Designing a nanobody against FlaF

The target is the flagellar biosynthesis regulator FlaF from Elioraea: MTLNHGFILSSPEAFASTAERLLAAGDDLVARSKAFGDQQALWGEVLAAIAASGDTLPSALRDDLLRLAALVLEDLEEVEPDLALHVTVNRAMRDGLGEG

The starting nanobody, numbered sequentially along its chain: QVQLQESGGGLVQAGGSLRLSCAASGHTFSTQGTGWFRQAPGKEREFVGAINLEDGSTSYADSVKDRFTISRDNAKNTVYLEMNNLKPEDTAVYYCAASLMLSGPLRRASSYDYWGQGTQVTVSS

Co-folded model of the target and the binder:
């Protein structure tokens, strides 16, 4: 995904590696907090990329990305974020970006 | 996360009807599409039909077109597959699946992020 898809396409690995860090953190509160911070930053960058794209992003993709970003960022404000949700969403992003 | 459970399968005579249900629980508001797939013994899983949960539009495999209908009940977070004029070749395990995204094609299994356990439909001749 680019504007040309550039910013988001720089890292299908970023979505996957953030998911892996969330899984690896387990009950380690410091690692968990850091991994969720990384997730928040990553999805903030998704929103920034959408905002920068103007009308050049296909509407179905723009709508999907806005919805997923809202889902992620709202869940991160919960007392106990849903780890499986973040992993599933990030893997969907890695697969969608990697497939083209 | 989202969990899906199929129900409504069983044994039915050729020409008969069944209605399958796909009940969703968990973060159900995050799913944007529901697809039905089926797998007969020794065959690969094949697309049956799908519904776009955003606008209600549906699509079907040619082999079931005009015989199968997908509908939904948003209050129950449930999607239905109504199967009419059933034929022995419709015998299969039926799976429902849910996607987080609509930008991928709903007839492709790889577009789906959550899958149910399946329900058996057997059509006797």
């Amino acid at each position: 995904m680019t504007l040309n898809h550039g910013f988001i396409l720089s890292s299908p690995e970023a979505f996957a590696s953030t998911a892996e860090r969330l899984l690896a953190a387990g009950d380690d509160l410091v690692a968990r907090s850091k991994a969720f911070g990384d997730q928040q930053a990553l999805w903030g960058e998704v929103l920034a990329a959408i905002a920068a794209s103007g009308d050049t992003l296909p509407s179905a993709l723009r709508d999907d990305l806005l919805r997923l970003a809202a889902l992620v960022l709202e869940d991160l404000e919960e007392v106990e974020p849903d780890l499986a949700l973040h992993v599933t969403v990030n893997r969907a992003m890695r697969d969608g970006l990697g497939e083209g | 996360q989202v969990q899906l459970q199929e129900s409504g399968g069983g044994l039915v005579q050729a020409g008969g009807s069944l209605r399958l249900s796909c009940a969703a629980s968990g973060h159900t508001f995050s799913t944007q599409g529901t697809g039905w797939f089926r797998q007969a013994p020794g065959k690969e899983r094949e697309f049956v039909g799908a519904i776009n949960l955003e606008d209600g539009s549906t699509s079907y495999a040619d082999s079931v077109k005009d015989r199968f209908t997908i509908s939904r009940d948003n209050a129950k977070n449930t999607v239905y597959l109504e199967m009419n004029n059933l034929k022995p070749e419709d015998t299969a395990v039926y799976y429902c699946a849910a996607s987080l995204m609509l930008s991928g094609p709903l007839r492709r299994a790889s577009s789906y992020d959550y899958w149910g356990q399946g329900t058996q439909v057997t059509v006797s001749s």

All structures and binding outcomes here come from computed models of the complex, not from measurements.

1. Would Ser30Ile + Ser110Gly be expected to give us a better binder? Result: No, a far worse one. In the parent sequence, here the starting design, binder Ser30 in CDR1 rests against target Leu71, and Ser110 in CDR3 grazes target Glu99. Isoleucine seems a natural partner for leucine, but the variant cannot be placed reliably, so contacts offer no explanation.

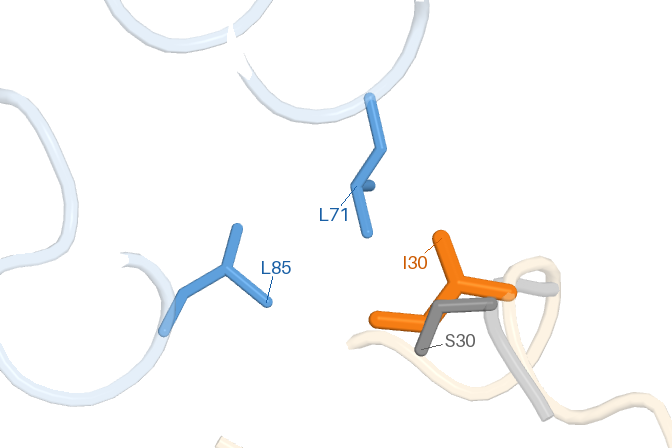
Ser30Ile laid onto the parent's pose near target Leu71 and Leu85, with the old side chain gray, the new one orange and target residues blue. Here and below, any dashes link polar atoms that lie close in one sampled model; the text goes by what most predictions agree on, which may be fewer bonds.

2. Is Ser30Ile + Gln32Tyr + Met101Phe + Ser111Ala predicted to be the better binder? Result: No, predicted far worse, with no dependable pose. The parent's Gln32 hydrogen-bonds to target Arg67, and its Met101 lies against target Asp64 and Leu68. Rigid rings may fit poorly where these flexible chains sit, though four mutations share the blame.

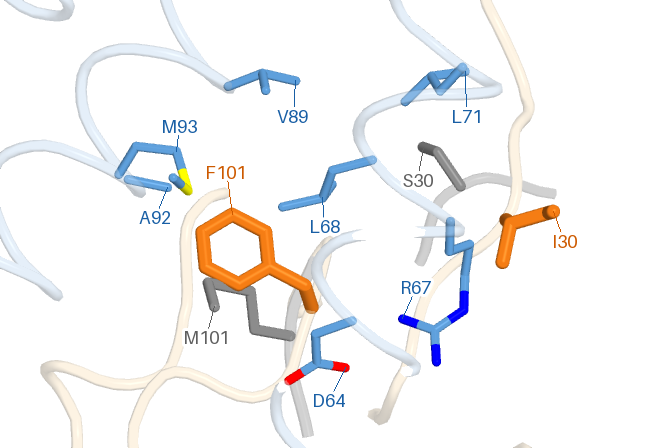
Met101Phe and Ser30Ile on the parent's pose, near target Asp64, Leu68 and Leu71.

3. What does Leu102Phe + Ser103Tyr do to predicted binding? Result: It impairs it severely. Both CDR3 positions originally hydrogen-bond to target Asp64 through their backbones, and Ser103 adds a side-chain bond while touching target Ala60 and Leu61. Two adjacent rings might disturb this arrangement, but no credible complex emerges to show it.

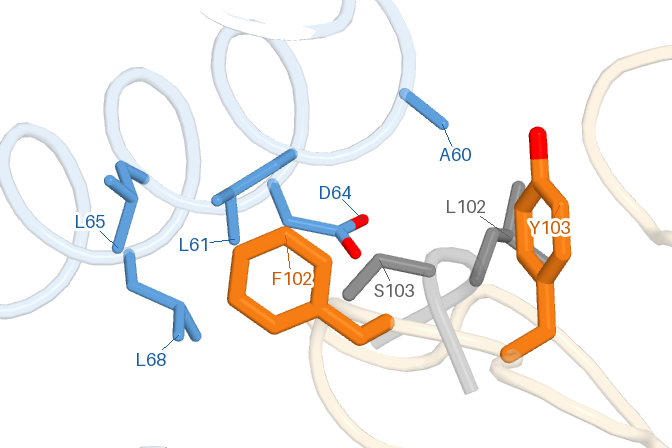
Ser103Tyr and Leu102Phe on the parent's pose, near target Ala60, Leu61 and Asp64.

4. Does Asn52Lys + Arg107Gly + Ser110Gly lose predicted affinity? Result: No, it is preserved, and the parent sequence stays. Binder positions 52 and 107 make no steady contact before or after, and Gly110 gives up only a glancing touch on target Glu99.

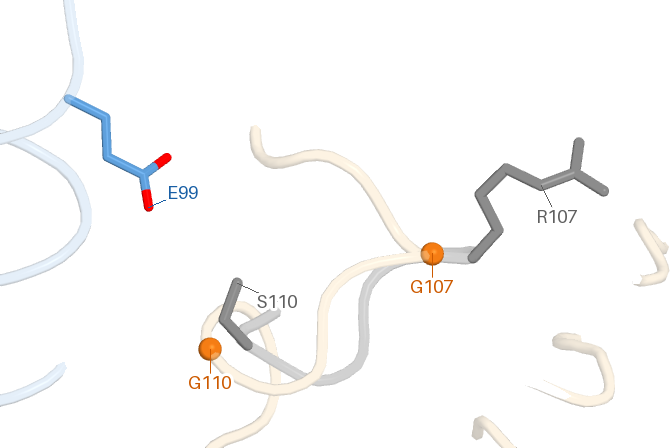
Ser110Gly and Arg107Gly, with target Glu99.

5. Would Leu102Lys + Arg108Lys bind better or worse than the parent sequence? Result: Neither; it is predicted about the same, and is not kept. Binder Lys102 retains the backbone bond to target Asp64 and adds a salt bridge to target Asp63. However, position 108 loses its bridge to target Glu99, and binder His27 its hydrogen bond to target Asp82. These losses may cancel the gains, which include new backbone bonds to target Arg67.

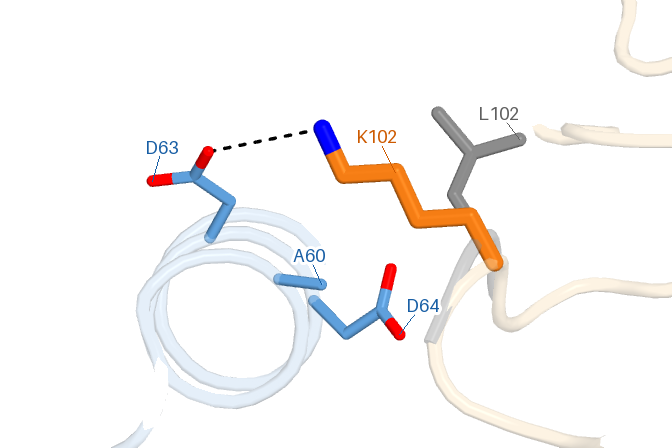
Leu102Lys, with target Ala60, Asp63 and Asp64.

6. Should we expect a better binder from Met101Tyr + Arg108Phe? Result: No, a much worse one, without a trustworthy pose. The parent's Arg108 bridge to target Glu99 was already lost at no net cost in variant 5. Suspicion therefore leans toward a second ring at binder position 101, where methionine can bend against target Leu68.

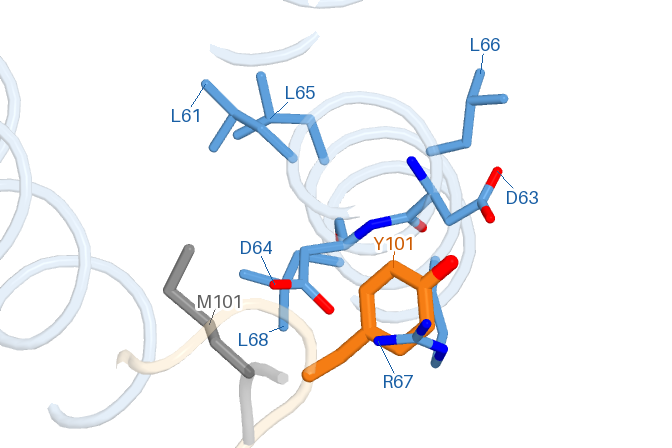
Met101Tyr on the parent's pose, near target Asp64, Arg67 and Leu68.

7. Is Glu54Thr + Leu102Trp + Ser103Lys + Asp113Thr predicted to bind better? Result: No, predicted worse. Binder Glu54 and Asp113 only skim the target, whereas positions 102 and 103 hold its Asp64. Enlarging both may crowd that spot, although the new placement is too uncertain to tell.

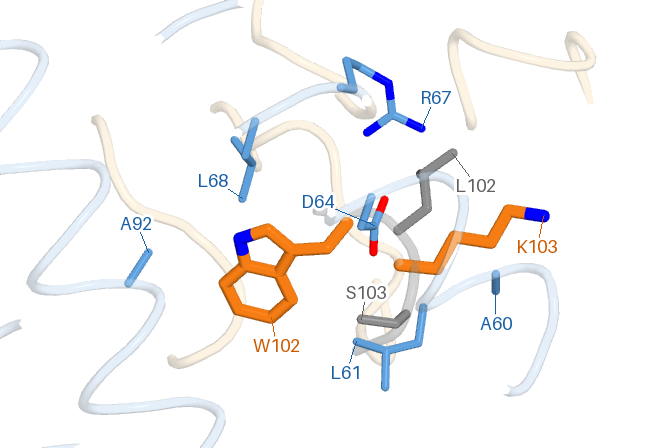
Ser103Lys and Leu102Trp on the parent's pose, near target Ala60, Leu61 and Asp64.

8. How does His27Phe + Leu102Phe + Arg108Pro affect modelled binding? Result: It impairs it greatly, leaving no reliable pose. Phenylalanine cannot reproduce binder His27's hydrogen bond to target Asp82, and proline constrains CDR3. This is also the third setback involving an aromatic residue at 102, though never one tested alone.

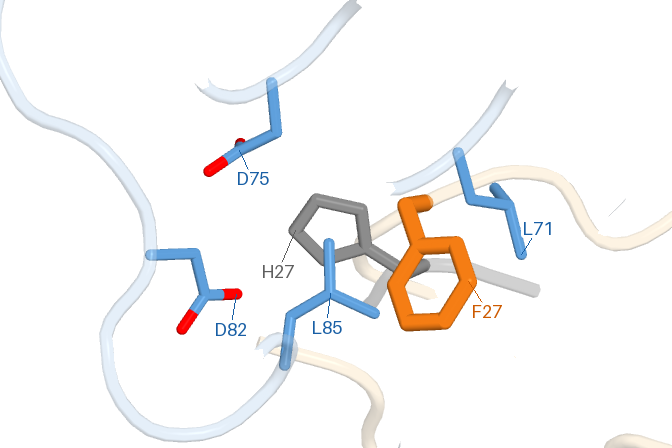
His27Phe, with target Leu71, Asp75, Asp82 and Leu85.

9. Does Gly104Ile + Ser110Gly lose affinity in the model? Result: No, it gains affinity and becomes the parent sequence. Binder Gly104 had no steady contact, while Ile104 just reaches target Gly96, whose lack of a side chain leaves backbone open to cover. Gly110 drops the faint contact with target Glu99. Since Ser110Gly also appeared in the neutral variant 4, Ile104 is the likelier contributor.

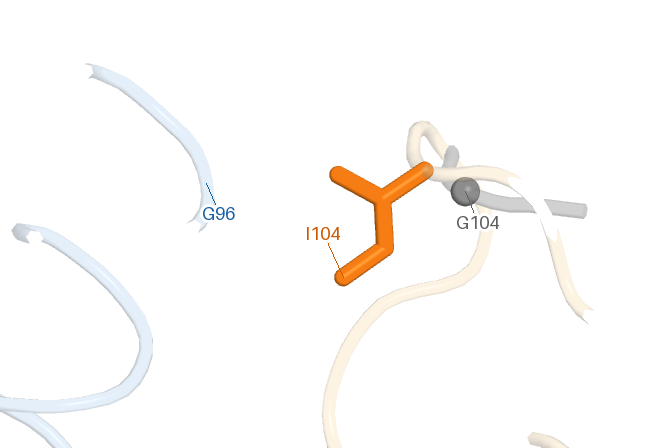
Gly104Ile, with target Gly96.

10. Would Ser30Ile + Leu102Gln bind better or worse than the parent sequence? Result: Better, by prediction, and both mutations carry forward. Binder Ile30 offers target Leu71 a hydrophobic partner and gains a backbone bond to target Arg67. Gln102 keeps the backbone bond to target Asp64, plausibly suiting that acidic neighborhood, and binder Met101 now reaches target Ala92. Ser30Ile and Ser110Gly fared badly together in variant 1, so their effect evidently depends on context.

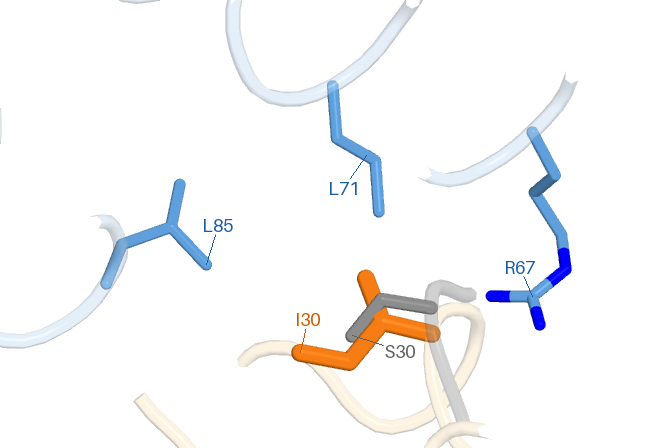
Ser30Ile, with target Arg67, Leu71 and Leu85.

11. Would Gln32Asp + Leu100Asn + Pro105His give us a better predicted binder? Result: No, a far worse one that finds no convincing pose. The parent's Leu100 packs against target Thr88 and Val89, and polar asparagine is probably a poor substitute there. Binder Asp32 could in principle pair with target Arg67, which Gln32 touches, but any benefit goes unseen.

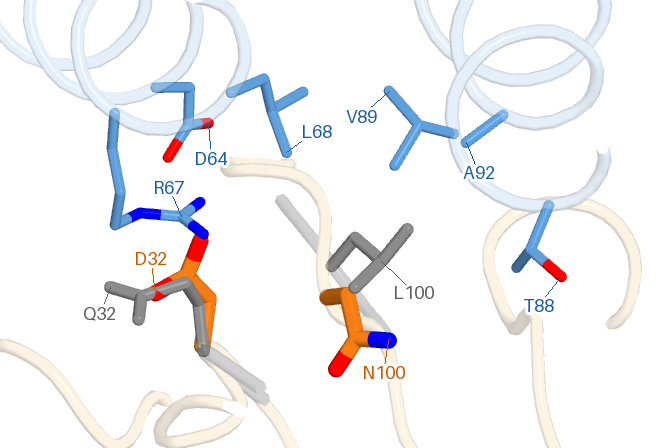
Leu100Asn and Gln32Asp on the parent's pose, near target Arg67, Thr88 and Val89.

12. Is Ser103Tyr + Ile104Tyr predicted to be the better binder? Result: No, predicted comparable, so the parent sequence stands. Binder Tyr103 packs against target Pro58 and Leu61, keeping the backbone bond to target Asp64 but losing serine's side-chain bond. Tyr104 hydrogen-bonds to target Gly96's backbone, while Met101 leaves target Ala92. The trade seems even, and shows that position 103 can accept a ring.

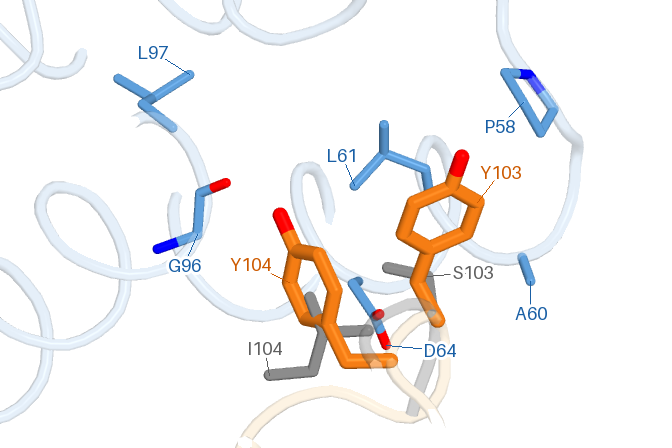
Ser103Tyr and Ile104Tyr, with target Pro58, Leu61, Asp64 and Gly96.

13. What does Ile30Leu + Leu100Gly + Arg108Asn + Tyr114Asp do to predicted binding? Result: It impairs it badly, and the pose becomes uncertain. In the parent, Leu100 and Tyr114 both cover target Thr88. Glycine and aspartate remove most of that nonpolar surface, a plausible cause, though the other mutations may contribute.

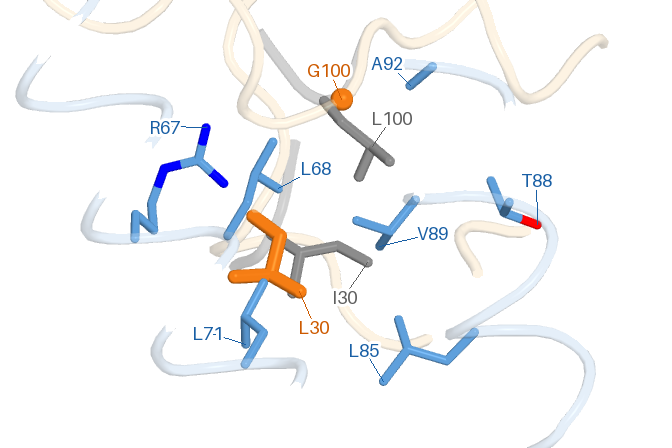
Leu100Gly and Ile30Leu on the parent's pose, near target Leu71, Thr88 and Val89.

14. Does Ile30Val + Leu100Val + Ser103Asn + Ile104Asp lose predicted affinity? Result: Yes, a great deal, along with any secure placement. The shorter valines may fall short of target Leu71 and Val89. Binder Asn103 also alters a partner of target Asp64, and Asp104 puts a charge where isoleucine grazed target Gly96.

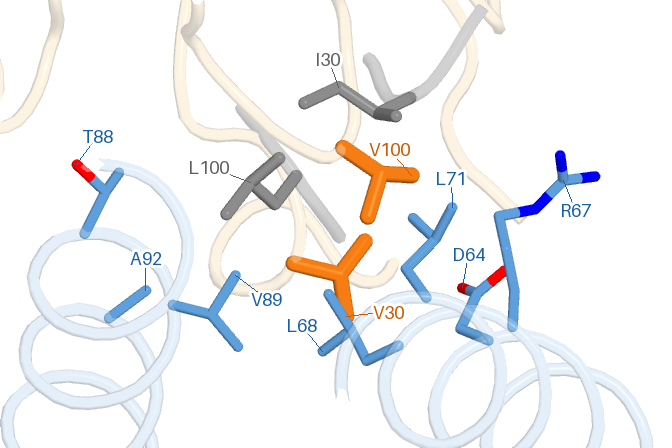
Leu100Val and Ile30Val, with target Leu68, Leu71, Thr88 and Val89.

15. Would Phe29Asn + Asn52Lys + Ala109Glu bind better or worse than the parent sequence? Result: Better in the model, and it becomes the new parent. Binder position 29 gives up its packing on target Leu71, and none of the three new residues touches the target steadily. The contacts do not explain this gain.

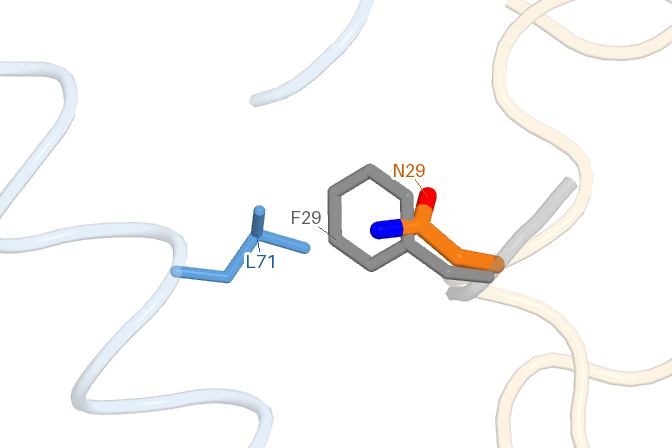
Phe29Asn, with target Leu71.

16. Should we expect a better binder from Leu100Trp + Asp113Gln? Result: No, a far worse one, with no well-defined complex. Binder Asp113 only brushes target Thr88 and Ala92, so the likelier culprit is tryptophan crowding the space Leu100 fills beside target Val89. Smaller, polar and larger replacements at 100 have now all accompanied steep declines.

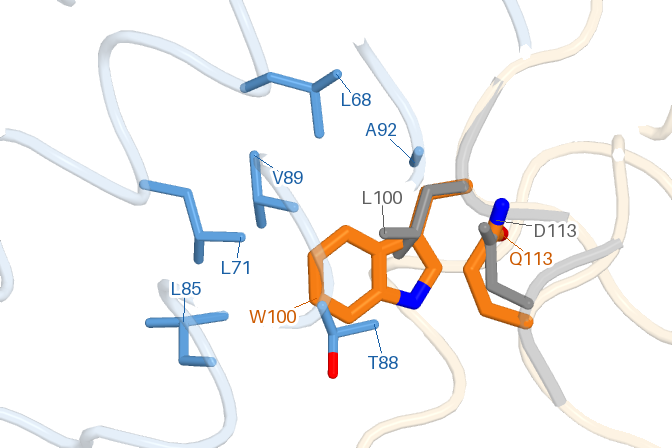
Leu100Trp and Asp113Gln, with target Leu68, Thr88, Val89 and Ala92.

17. Is Thr31Ile + Gln102Leu + Ile104Gly + Gly110Ser predicted to bind better? Result: No, predicted far worse. Three mutations restore starting residues, and binder Ile31 makes no steady contact. Binder Ser110 and Arg108 gain polar bonds to target Glu99, but position 104 releases target Gly96 and Leu100 loses target Thr88. Bonds to Glu99 apparently cannot make up for undoing the earlier changes.

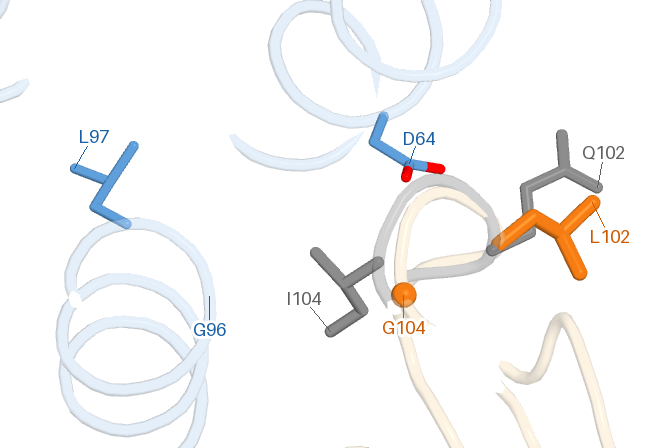
Gln102Leu and Ile104Gly, with target Asp64, Gly96 and Leu97.

18. How does Thr31Leu + Gly33Ala + Ser111Ala + Asp113Ala affect modelled binding? Result: It improves it, and all four are kept. Binder positions 31, 33 and 111 make no steady contact, Ala113 only brushes target Thr88, and Leu100 loses its packing there. Removing a charge near target Ala92 or steadying the loops might help, but the contacts give no clear reason.

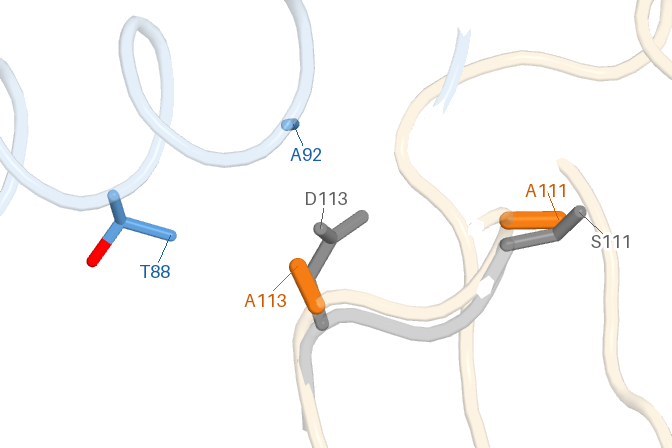
Asp113Ala and Ser111Ala, with target Thr88 and Ala92.

19. Does Met101Pro + Gly110Pro + Ala113Leu + Tyr114Phe lose predicted affinity? Result: Yes, heavily, and no reliable pose remains. The parent's Met101 spans target Asp64, Leu68 and Ala92, a reach proline lacks. Two prolines may also distort CDR3, and the effect of removing the hydroxyl from binder Tyr114, beside target Thr88, cannot be separated.

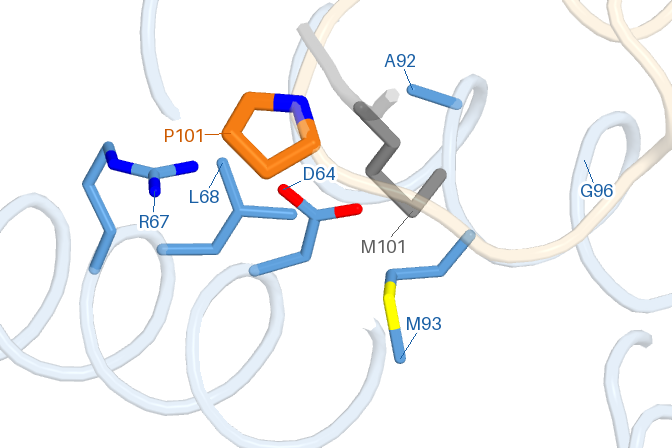
Met101Pro on the parent's pose, near target Asp64, Leu68 and Ala92.

The best design is variant 18, which accumulates the mutations of variants 9, 10, 15 and 18, has a confidently modelled interface and is predicted to bind far better than the start: QVQLQESGGGLVQAGGSLRLSCAASGHTNILQATGWFRQAPGKEREFVGAIKLEDGSTSYADSVKDRFTISRDNAKNTVYLEMNNLKPEDTAVYYCAASLMQSIPLRREGAYAYWGQGTQVTVSS

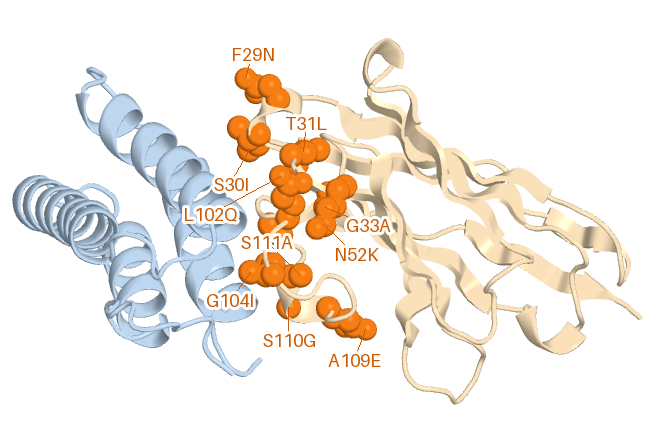
The final complex, with the target pale blue, the binder pale orange and side chains that differ from the start as orange spheres.

So what does FlaF want from a binder? The predictions favor aliphatic side chains against its helices: binder Leu100 on target Leu68 and Val89, flexible Met101 on Asp64, Leu68 and Ala92, Ile30 on Leu71, and Ile104 on Gly96. Binder Tyr114 covers target Thr88, which also hydrogen-bonds to binder Gln1.

Polar anchors complete the site. Binder Gln32 bonds to target Arg67, while the backbones of Gln102 and Ser103, together with the serine hydroxyl, hold target Asp64. Lysine at 102 and tyrosines at 103 and 104 appear tolerated without net benefit, and bonds to target Glu99 seem dispensable.

The predictions argue against replacing binder Leu100 or Met101, placing aromatic rings at 102, or returning 102, 104 and 110 together to their starting residues. Because every variant combines mutations, these preferences are inferences, and some of the predicted gain comes from changes that make no steady contact with the target.